Engineer: The target is an HPr family phosphocarrier protein from Eubacteriales, possibly a single domain of it.

Target sequence: MIEIQVKINSTEEALRIVKEADKLDNDVDFMNGRVMVDAKSVIGVLSSDFSKPCKIVLLAERSDPGVETFIQTIQDNILKMEDTKR

Starting nanobody, numbered sequentially along the chain: DVQLVESGGGLVQAGGSLRVSCAASGRTSSDYLQGWFRQAPGKEREFVAAINWRDGSIYYADSVKGRFTISRDSAKNTVYLQMNSLKPEDTAVYYCAAINLGRGPGGYHLDISLYWGQGTQVTVSS

Here is the predicted structure of the unmutated complex.
Amino acid sequence: MIEIQVKINSTEEALRIVKEADKLDNDVDFMNGRVMVDAKSVIGVLSSDFSKPCKIVLLAERSDPGVETFIQTIQDNILKMEDTKR
Amino acid sequence: DVQLVESGGGLVQAGGSLRVSCAASGRTSSDYLQGWFRQAPGKEREFVAAINWRDGSIYYADSVKGRFTISRDSAKNTVYLQMNSLKPEDTAVYYCAAINLGRGPGGYHLDISLYWGQGTQVTVSS
């Protein structure tokens, strides 16, 4: 499980994250405060309040297909990342 | 391409009501969202309300639930936002948005296209 704290500064950045998450076969969740939604859901992510803490919960191993590319693509939005094996 | 034409902005006293509309034209996917974002001075553009044209699902930001109503007229391809019980903090430029949720060639990638209207000013005086 990979947890990524992110800062989202625009609607366009949020949509890029959704688009890139959609490319993964893994489950990807988006946490906004205490609310968790599917990170592959455009409306789920866009209806969030980006002034609150945002976290991506990627149910994956770093070696899973596409995961490194996902992380690299959103790199400029990353505040902190933790890899927790489960 | 999608073009969005907004109307209905203006000045209103706190507690008042205002209705804005957004007519869409051009090519859309079979699955798309149309709705409203707003941007107050010095703040990021934030979600207000949207409707999914495919299934009619309606979404609101928490800050406007119970006060704002989004609706549509399918014959005119138009979305309306009825804003009631307006507060000074609702003062912003309101942007219509359309989001096409198509797939690219071969259906492999989610192809998200975002279109903005020109914005209409809503000012709520105390």
């Amino acid at each position: 499980m990979i947890e990524i704290q992110v800062k989202i500064n625009s609607t366009e950045e949020a949509l890029r994250i959704v688009k890139e998450a959609d490319k993964l076969d893994n489950d990807v969740d988006f946490m906004n405060g205490r609310v968790m939604v599917d990170a592959k859901s455009v409306i789920g992510v866009l209806s969030s309040d980006f002034s609150k803490p945002c976290k991506i919960v990627l149910l994956a191993e770093r070696s899973d297909p596409g995961v490194e590319t996902f992380i690299q693509t959103i790199q400029d939005n990353i505040l902190k990342m933790e890899d927790t094996k489960r | 391409d999608v073009q969005l034409v907004e109307s209905g902005g203006g000045l209103v006293q706190a507690g008042g009501s205002l209705r804005v509309s957004c007519a869409a034209s051009g090519r859309t996917s079979s699955d798309y969202l149309q709705g409203w974002f707003r941007q107050a001075p010095g703040k990021e553009r934030e979600f207000v309300a949207a409707i999914n044209w495919r299934d009619g699902s309606i979404y609101y930001a928490d800050s406007v639930k119970g006060r704002f109503t989004i609706s549509r007229d399918s014959a005119k391809n138009t979305v309306y936002l009825q804003m009631n019980s307006l507060k000074p903090e609702d003062t912003a430029v309101y942007y219509c948005a359309a989001i096409n949720l198509g797939r690219g060639p071969g259906g492999y990638h989610l192809d998200i296209s975002l279109y903005w209207g020109q914005g209409t000013q809503v000012t709520v005086s105390s």

Analyst: All structures and outcomes here come from computational predictions of the binding interface, not from measurements.

Engineer: In the first trial, would N52D/N100D likely compromise the binder's hold on the target?

Analyst: Unlikely; the predicted hold stays about the same. Neither position, 52 in CDR2 or 100 in CDR3, makes steady contact with the target before or after, so the new negative charges have no obvious partner. The starting design remains the reference that trials build on and are compared with.

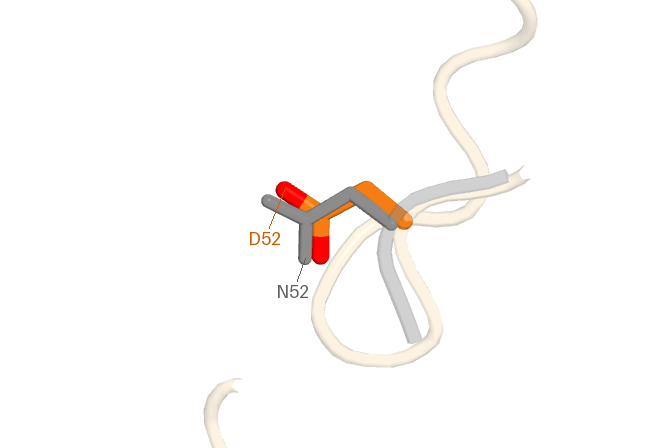
N52D, with no target residue close enough to draw; close-ups show old side chains in gray, new ones in orange and target residues in blue. Here and below, any dashes link polar atoms that lie close in one sampled model; the description keeps to bonds found in a majority of the models.

Engineer: Does L33N/L114S compromise binding relative to the reference?

Analyst: Yes, predicted binding is far worse. The binder's L33 in CDR1 rests against target V42 and I43, and L114 in CDR3 against target E12 and L15. The variant cannot be placed reliably on the target. Polar side chains probably cover these largely hydrophobic patches poorly, though either replacement could be responsible.

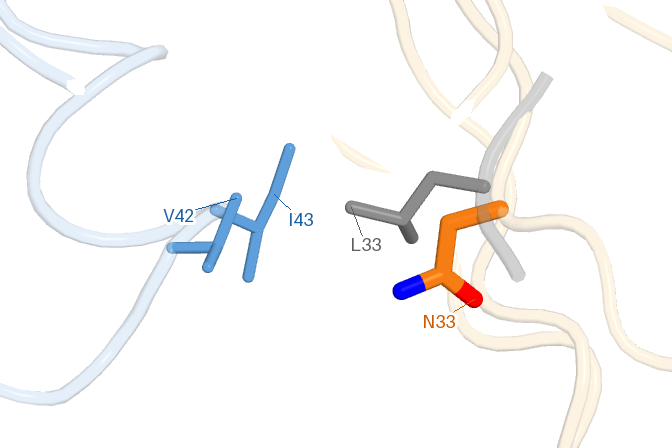
L33N laid onto the reference pose, with target V42 and I43.

Engineer: I'm worried L101I might wreck binding. Should I be?

Analyst: No, it is predicted to enhance binding. Isoleucine keeps this CDR3 position against target V42, and the binder's I112 now reaches V42 too. Isoleucine branches closer to the backbone than leucine, which may help the loop settle around that valine. L101I joins the reference.

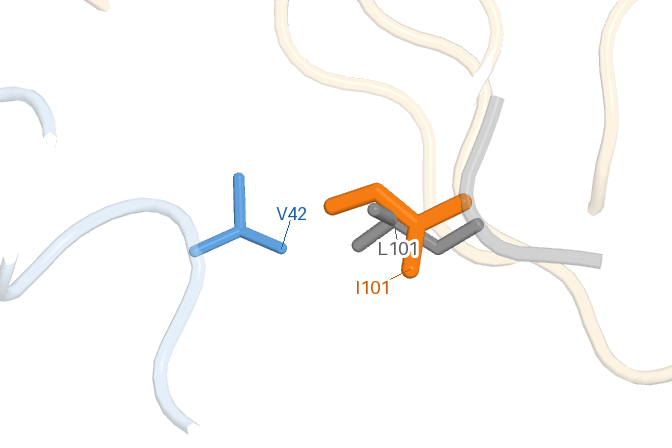
L101I beside target V42.

Engineer: Would P105G likely loosen the hold?

Analyst: Unlikely; the modelled hold is about the same. Neither residue engages the target, and this part of CDR3 apparently tolerates trading rigid proline for flexible glycine. The reference keeps P105.

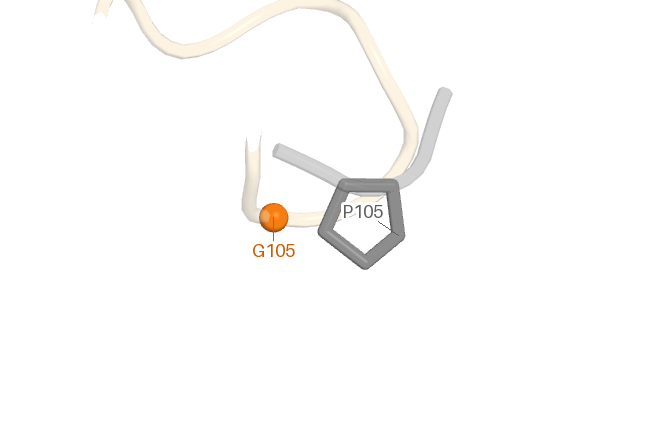
P105G, with no target residue near enough to show.

Engineer: Does G104D/Y108K compromise binding?

Analyst: No, it roughly matches the reference in the prediction. Both sites are in CDR3. Position 104 stays clear of the target, and lysine at 108 only grazes target D22, as tyrosine does. Despite the opposite charges, no steady salt bridge appears. Neither replacement is kept.

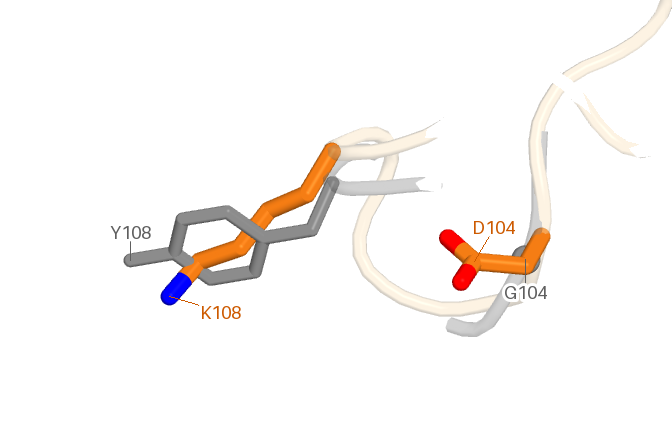
Y108K and G104D, with no target residue within drawing range.

Engineer: Should I worry that I58R/Y108G might wreck binding?

Analyst: No, predicted binding improves. Position 58 in CDR2 has no steady target contact with either residue, and glycine at 108 gives up the faint touch on target D22. However, the backbone of the binder's L110 gains a hydrogen bond to D22. Glycine may let the loop adjust to form it, but the two replacements cannot be separated. Both enter the reference.

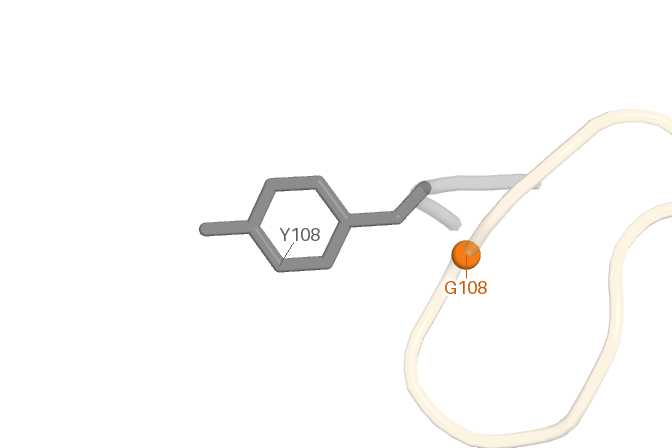
Y108G, with no target residue close enough to draw.

Engineer: Would I112F/L114F likely compromise the hold?

Analyst: Yes, the predicted hold is much weaker. In CDR3, I112 lies against target L15, K19 and V42, and F112 adds V18. L114 covers target T11, E12 and L15, but F114 loses E12. The binder's I99 also loses its contact with target L46. Two aromatic rings may be too bulky to sit well against this helical surface.

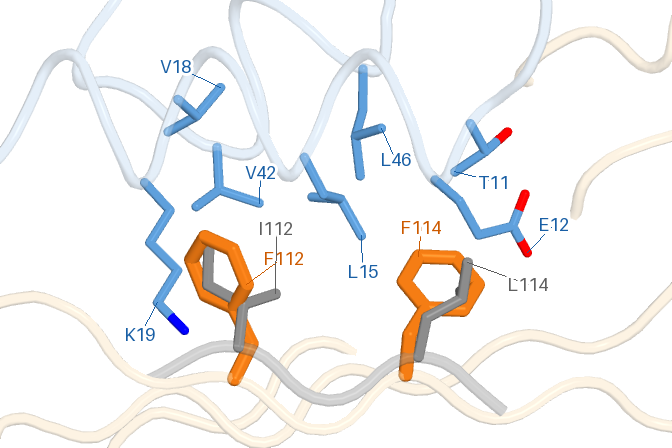
I112F and L114F with target T11, E12, L15, V18, K19, V42 and L46.

Engineer: Does Y59F/L110F compromise binding relative to the reference?

Analyst: Yes, it is predicted to bind worse. Position 59 in CDR2 still leans on target I43 without its hydroxyl. F110 keeps the packing and backbone hydrogen bond with target D22 and adds V18 and K19, while the binder's I112 loses target V42. The larger ring may crowd I112, although a cost from Y59F cannot be excluded.

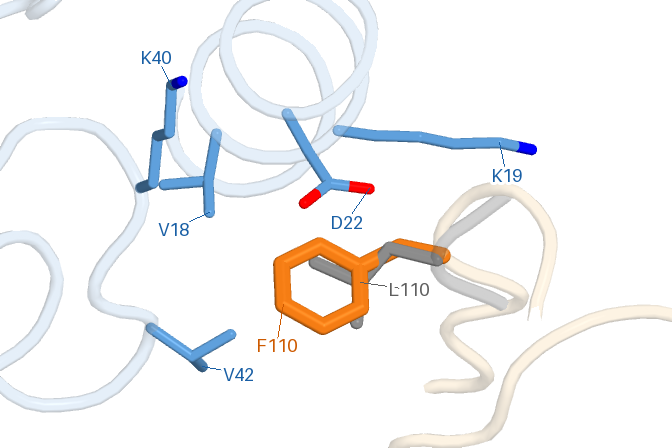
L110F with target V18, K19, D22, K40 and V42.

Engineer: I'm worried about Q34M. Should I be?

Analyst: No, it seems to leave predicted binding alone. Although this CDR1 position neighbors the binder's L33, neither glutamine nor methionine makes lasting contact with the target. Q34 stays.

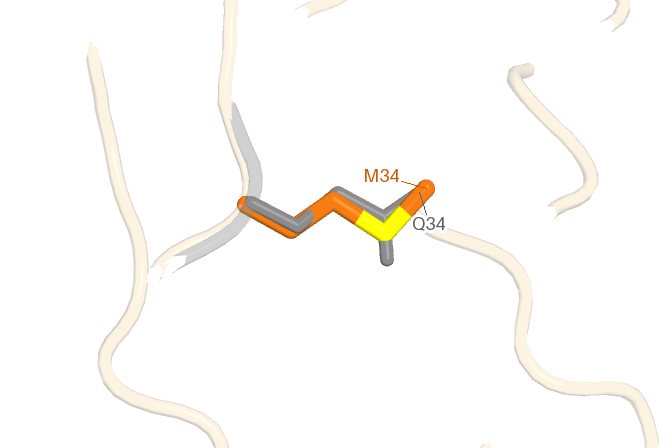
Q34M, with no target residue near enough to show.

Engineer: Would H109E/I112Y likely weaken the hold?

Analyst: Yes, the modelled hold weakens. H109 in CDR3 only brushes target D22 and K23, whereas E109 settles against K23 without a salt bridge. Y112 keeps the isoleucine's contacts and adds target V18, and the binder's L33 gains target V42. But I99 loses target L46, and L110 loses its hydrogen bond to target D22. The I99 loss also accompanies F112, suggesting that a ring here shifts the loop, though neither aromatic is tried alone.

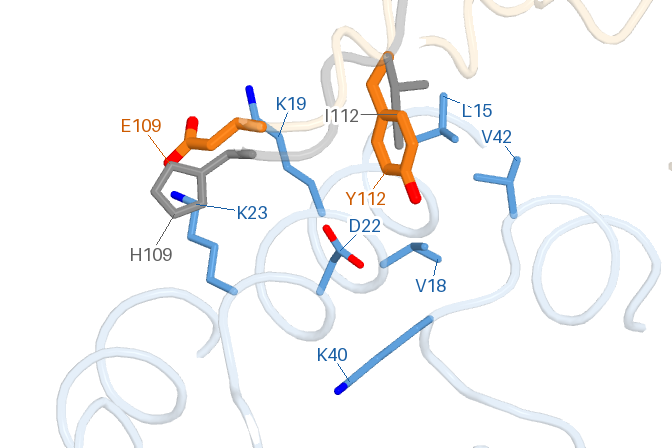
I112Y and H109E with target L15, V18, K19, D22, K23, K40 and V42.

Engineer: Does L110H/I112D compromise binding?

Analyst: Yes, severely in the prediction, which finds no dependable binding arrangement. The reference has L110 against target D22 and I112 against target L15, K19 and V42. Aspartate might seem a partner for K19, but it would also put a charge beside leucine and valine. That is a plausible cause, though histidine at 110 may contribute.

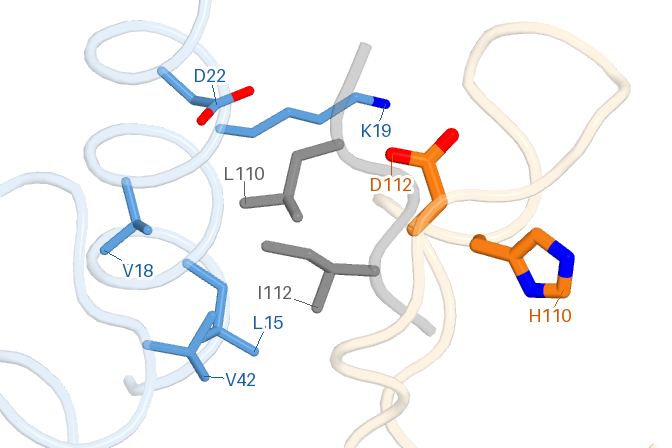
I112D and L110H laid onto the reference pose, with target L15, V18, K19, D22 and V42.

Engineer: I'm worried L33A/L114P might wreck binding. Should I be?

Analyst: Yes, binding is predicted to worsen sharply, and the binder's placement becomes uncertain. Alanine offers little to replace L33's contact with target I43. Proline restricts the backbone and lacks L114's reach across target T11, E12 and L15. Together with L33N/L114S, this suggests that at least one of these leucines matters for its size and shape as well as its hydrophobicity.

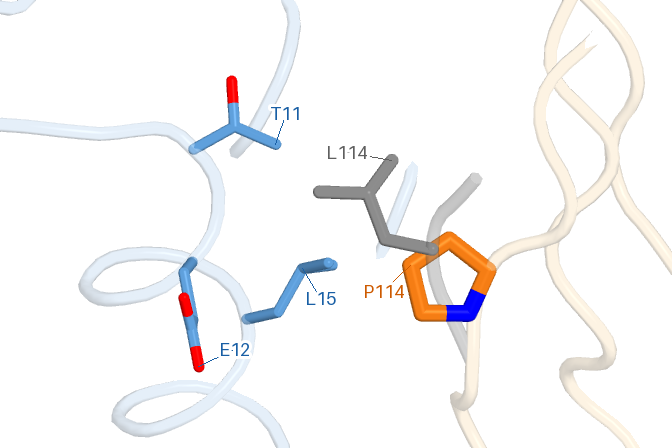
L114P with target T11, E12 and L15.

Engineer: Would Y59I/L110Q likely compromise the hold?

Analyst: Yes, the predicted hold is far weaker. I59 still meets target I43. Q110 retains the packing and backbone hydrogen bond with target D22, and adds a hydrogen bond to the backbone of target K40. The only contact lost is between the binder's framework F37 and target L46. These changes hardly explain so large a drop, but they show that an extra hydrogen bond is no guarantee of improvement.

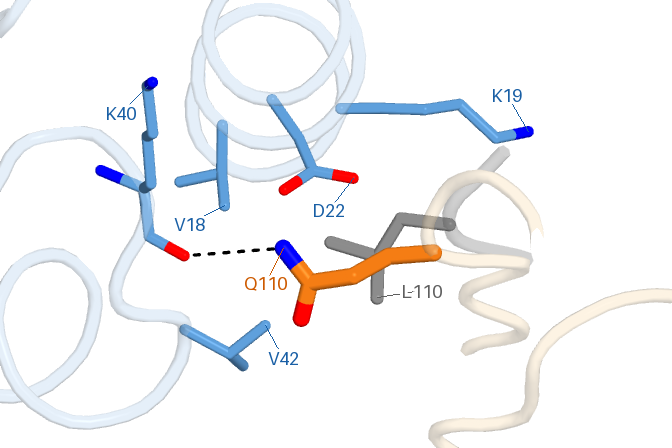
L110Q with target V18, K19, D22, K40 and V42.

Engineer: Does I99L/I112L compromise binding relative to the reference?

Analyst: No, predicted binding is about equal, although the contacts rearrange. Position 99 in CDR3 switches from target L46 to L15, L112 adds target V18, and the backbone of the binder's D111 gains a hydrogen bond to target K19. Meanwhile, L33 loses target I43, I101 loses target V42, and L110 loses its hydrogen bond to target D22. Gains and losses appear to balance with these similarly sized side chains. The reference is unchanged.

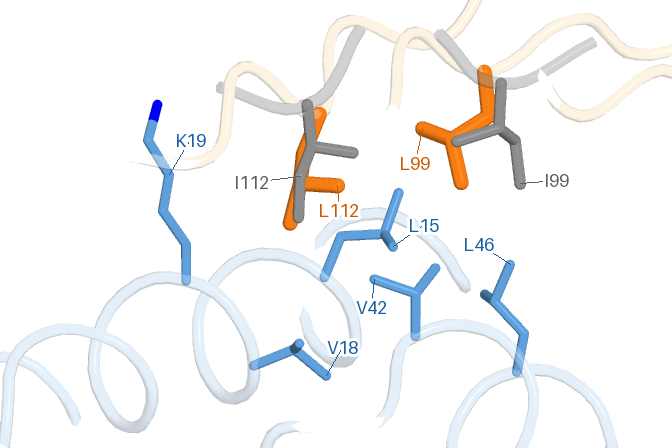
I112L and I99L with target L15, V18, K19, V42 and L46.

Engineer: Should I worry about L33E/I112L?

Analyst: Yes, predicted binding is far worse, with no trustworthy position for the binder. The reference has L33 on target I43 and I112 on target L15, K19 and V42. Since I112L is tolerated alongside I99L, suspicion falls on L33E, which would bring a charge up to the hydrophobic I43.

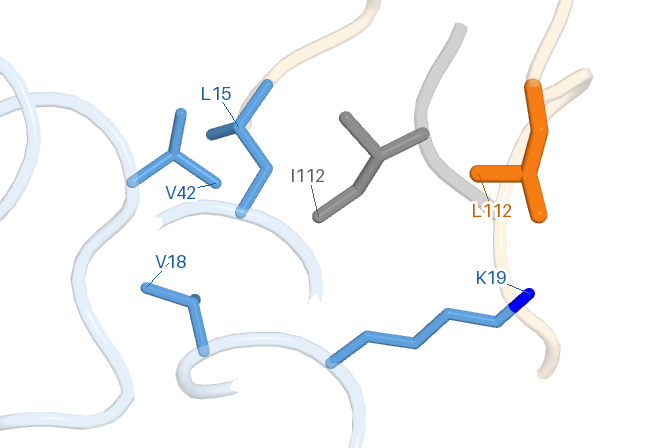
I112L laid onto the reference pose, with target L15, V18, K19 and V42.

Engineer: Would R54L likely loosen the hold?

Analyst: Unlikely; the computed hold is much the same. Neither side chain at this CDR2 position engages the target, so removing the charge breaks no steady contact. The reference keeps R54.

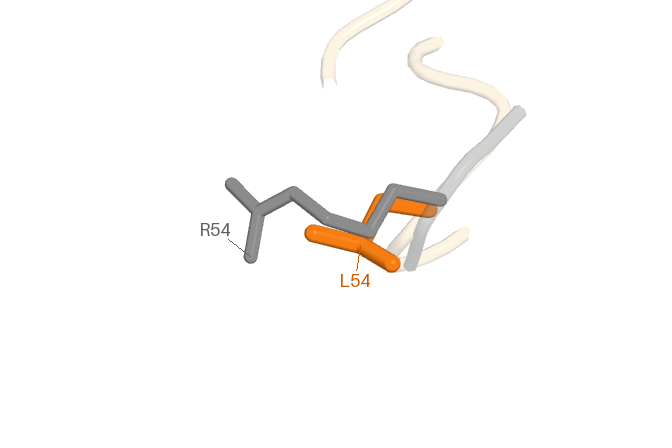
R54L, with no target residue within drawing range.

Engineer: Does Y32P compromise binding?

Analyst: Yes, the prediction is worse. Neither residue at this CDR1 position makes steady target contact, yet the binder's L110 loses its backbone hydrogen bond to target D22. The effect is presumably indirect: losing the ring or constraining the backbone next to L33 may alter how CDR1 supports CDR3.

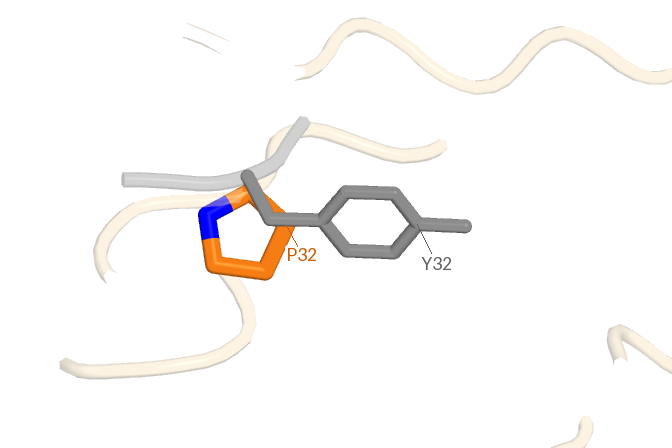
Y32P, with no target residue close enough to draw.

Engineer: I'm worried I101L/H109Y might wreck binding. Should I be?

Analyst: Yes, binding is predicted to worsen. L101 still touches target V42, and the binder's I99 gains that contact too. Where H109 only skims target D22 and K23, Y109 lies against D22 and V42, bonds to D22 through its own backbone and forms a hydrogen bond to the backbone of target K40. The binder's L110, however, loses both its packing and its bond with D22, so tyrosine seems to displace it. I101L also reverses an earlier gain and may account for some or all of the decline.

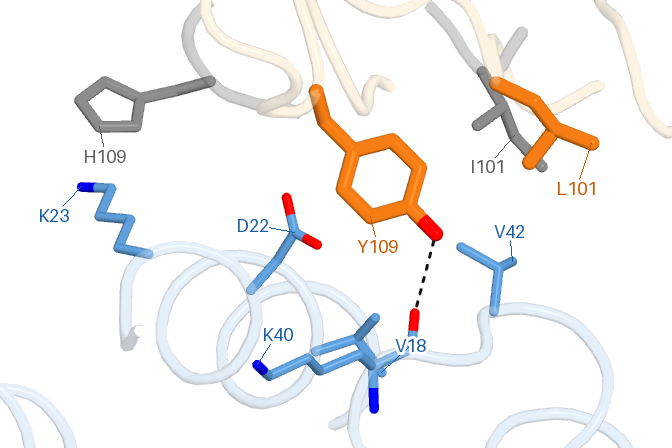
H109Y and I101L with target V18, D22, K23, K40 and V42.

Engineer: Would G106R likely compromise the hold?

Analyst: Unlikely; the predicted hold stays about the same. Like positions 104 and 105, this CDR3 site has no steady target contact with either residue. G106 stays.

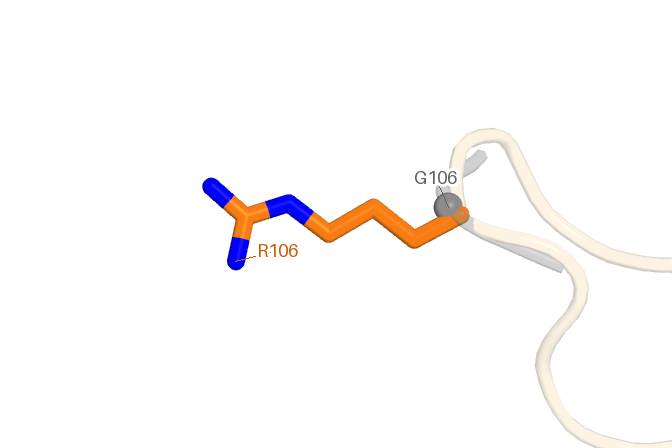
G106R, with no target residue near enough to show.

Engineer: Which design comes out best overall?

Analyst: The one carrying I58R/Y108G and L101I. It is predicted to bind far better than the start, with moderate confidence in the modelled interface.

Final sequence: DVQLVESGGGLVQAGGSLRVSCAASGRTSSDYLQGWFRQAPGKEREFVAAINWRDGSRYYADSVKGRFTISRDSAKNTVYLQMNSLKPEDTAVYYCAAINIGRGPGGGHLDISLYWGQGTQVTVSS

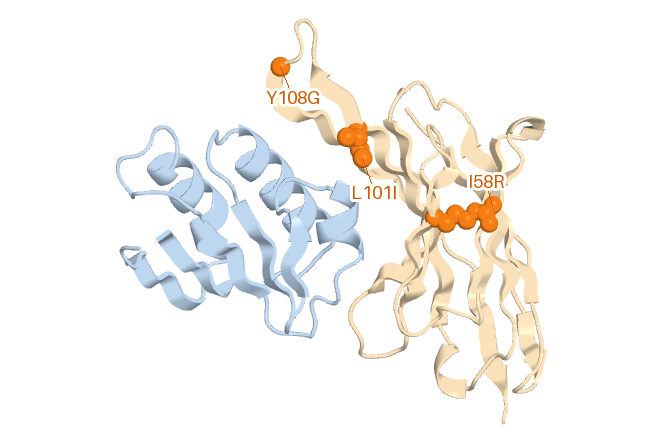
The final complex, with the target in pale blue, the binder in pale orange and side chains that differ from the start as orange spheres.

Engineer: What does this target want from a binder?

Analyst: The predictions favor medium-sized hydrophobic side chains against its helices. The binder's L33 meets target I43, I99 meets L46, and I101 meets V42, where isoleucine is preferred over leucine. I112 spans target L15, K19 and V42, while L114 covers T11, E12 and L15.

Aromatic binder residues complete the surface: Y59 on target I43, and framework F37 on T11 and L46, F47 on I43 and S47, and W116 on T11 with a hydrogen bond to E12. Target D22 takes a salt bridge from the binder's R103, plus packing and a backbone hydrogen bond from L110, a bond that appears with I58R/Y108G. R103 and these framework residues are never varied, so their importance is inferred from contacts alone.

The predictions disfavor designs with polar or smaller residues at binder positions 33 and 114, aspartate at 112, aromatics at 112 or 114, replacements for L110, or proline at 32. Most of that evidence comes from paired replacements, so individual blame is uncertain. Positions 34, 52, 54, 100 and 104 to 106 tolerate the changes tried without gaining from them. Overall, the predictions favor a close aliphatic fit that preserves neighboring contacts over larger side chains that add contacts of their own.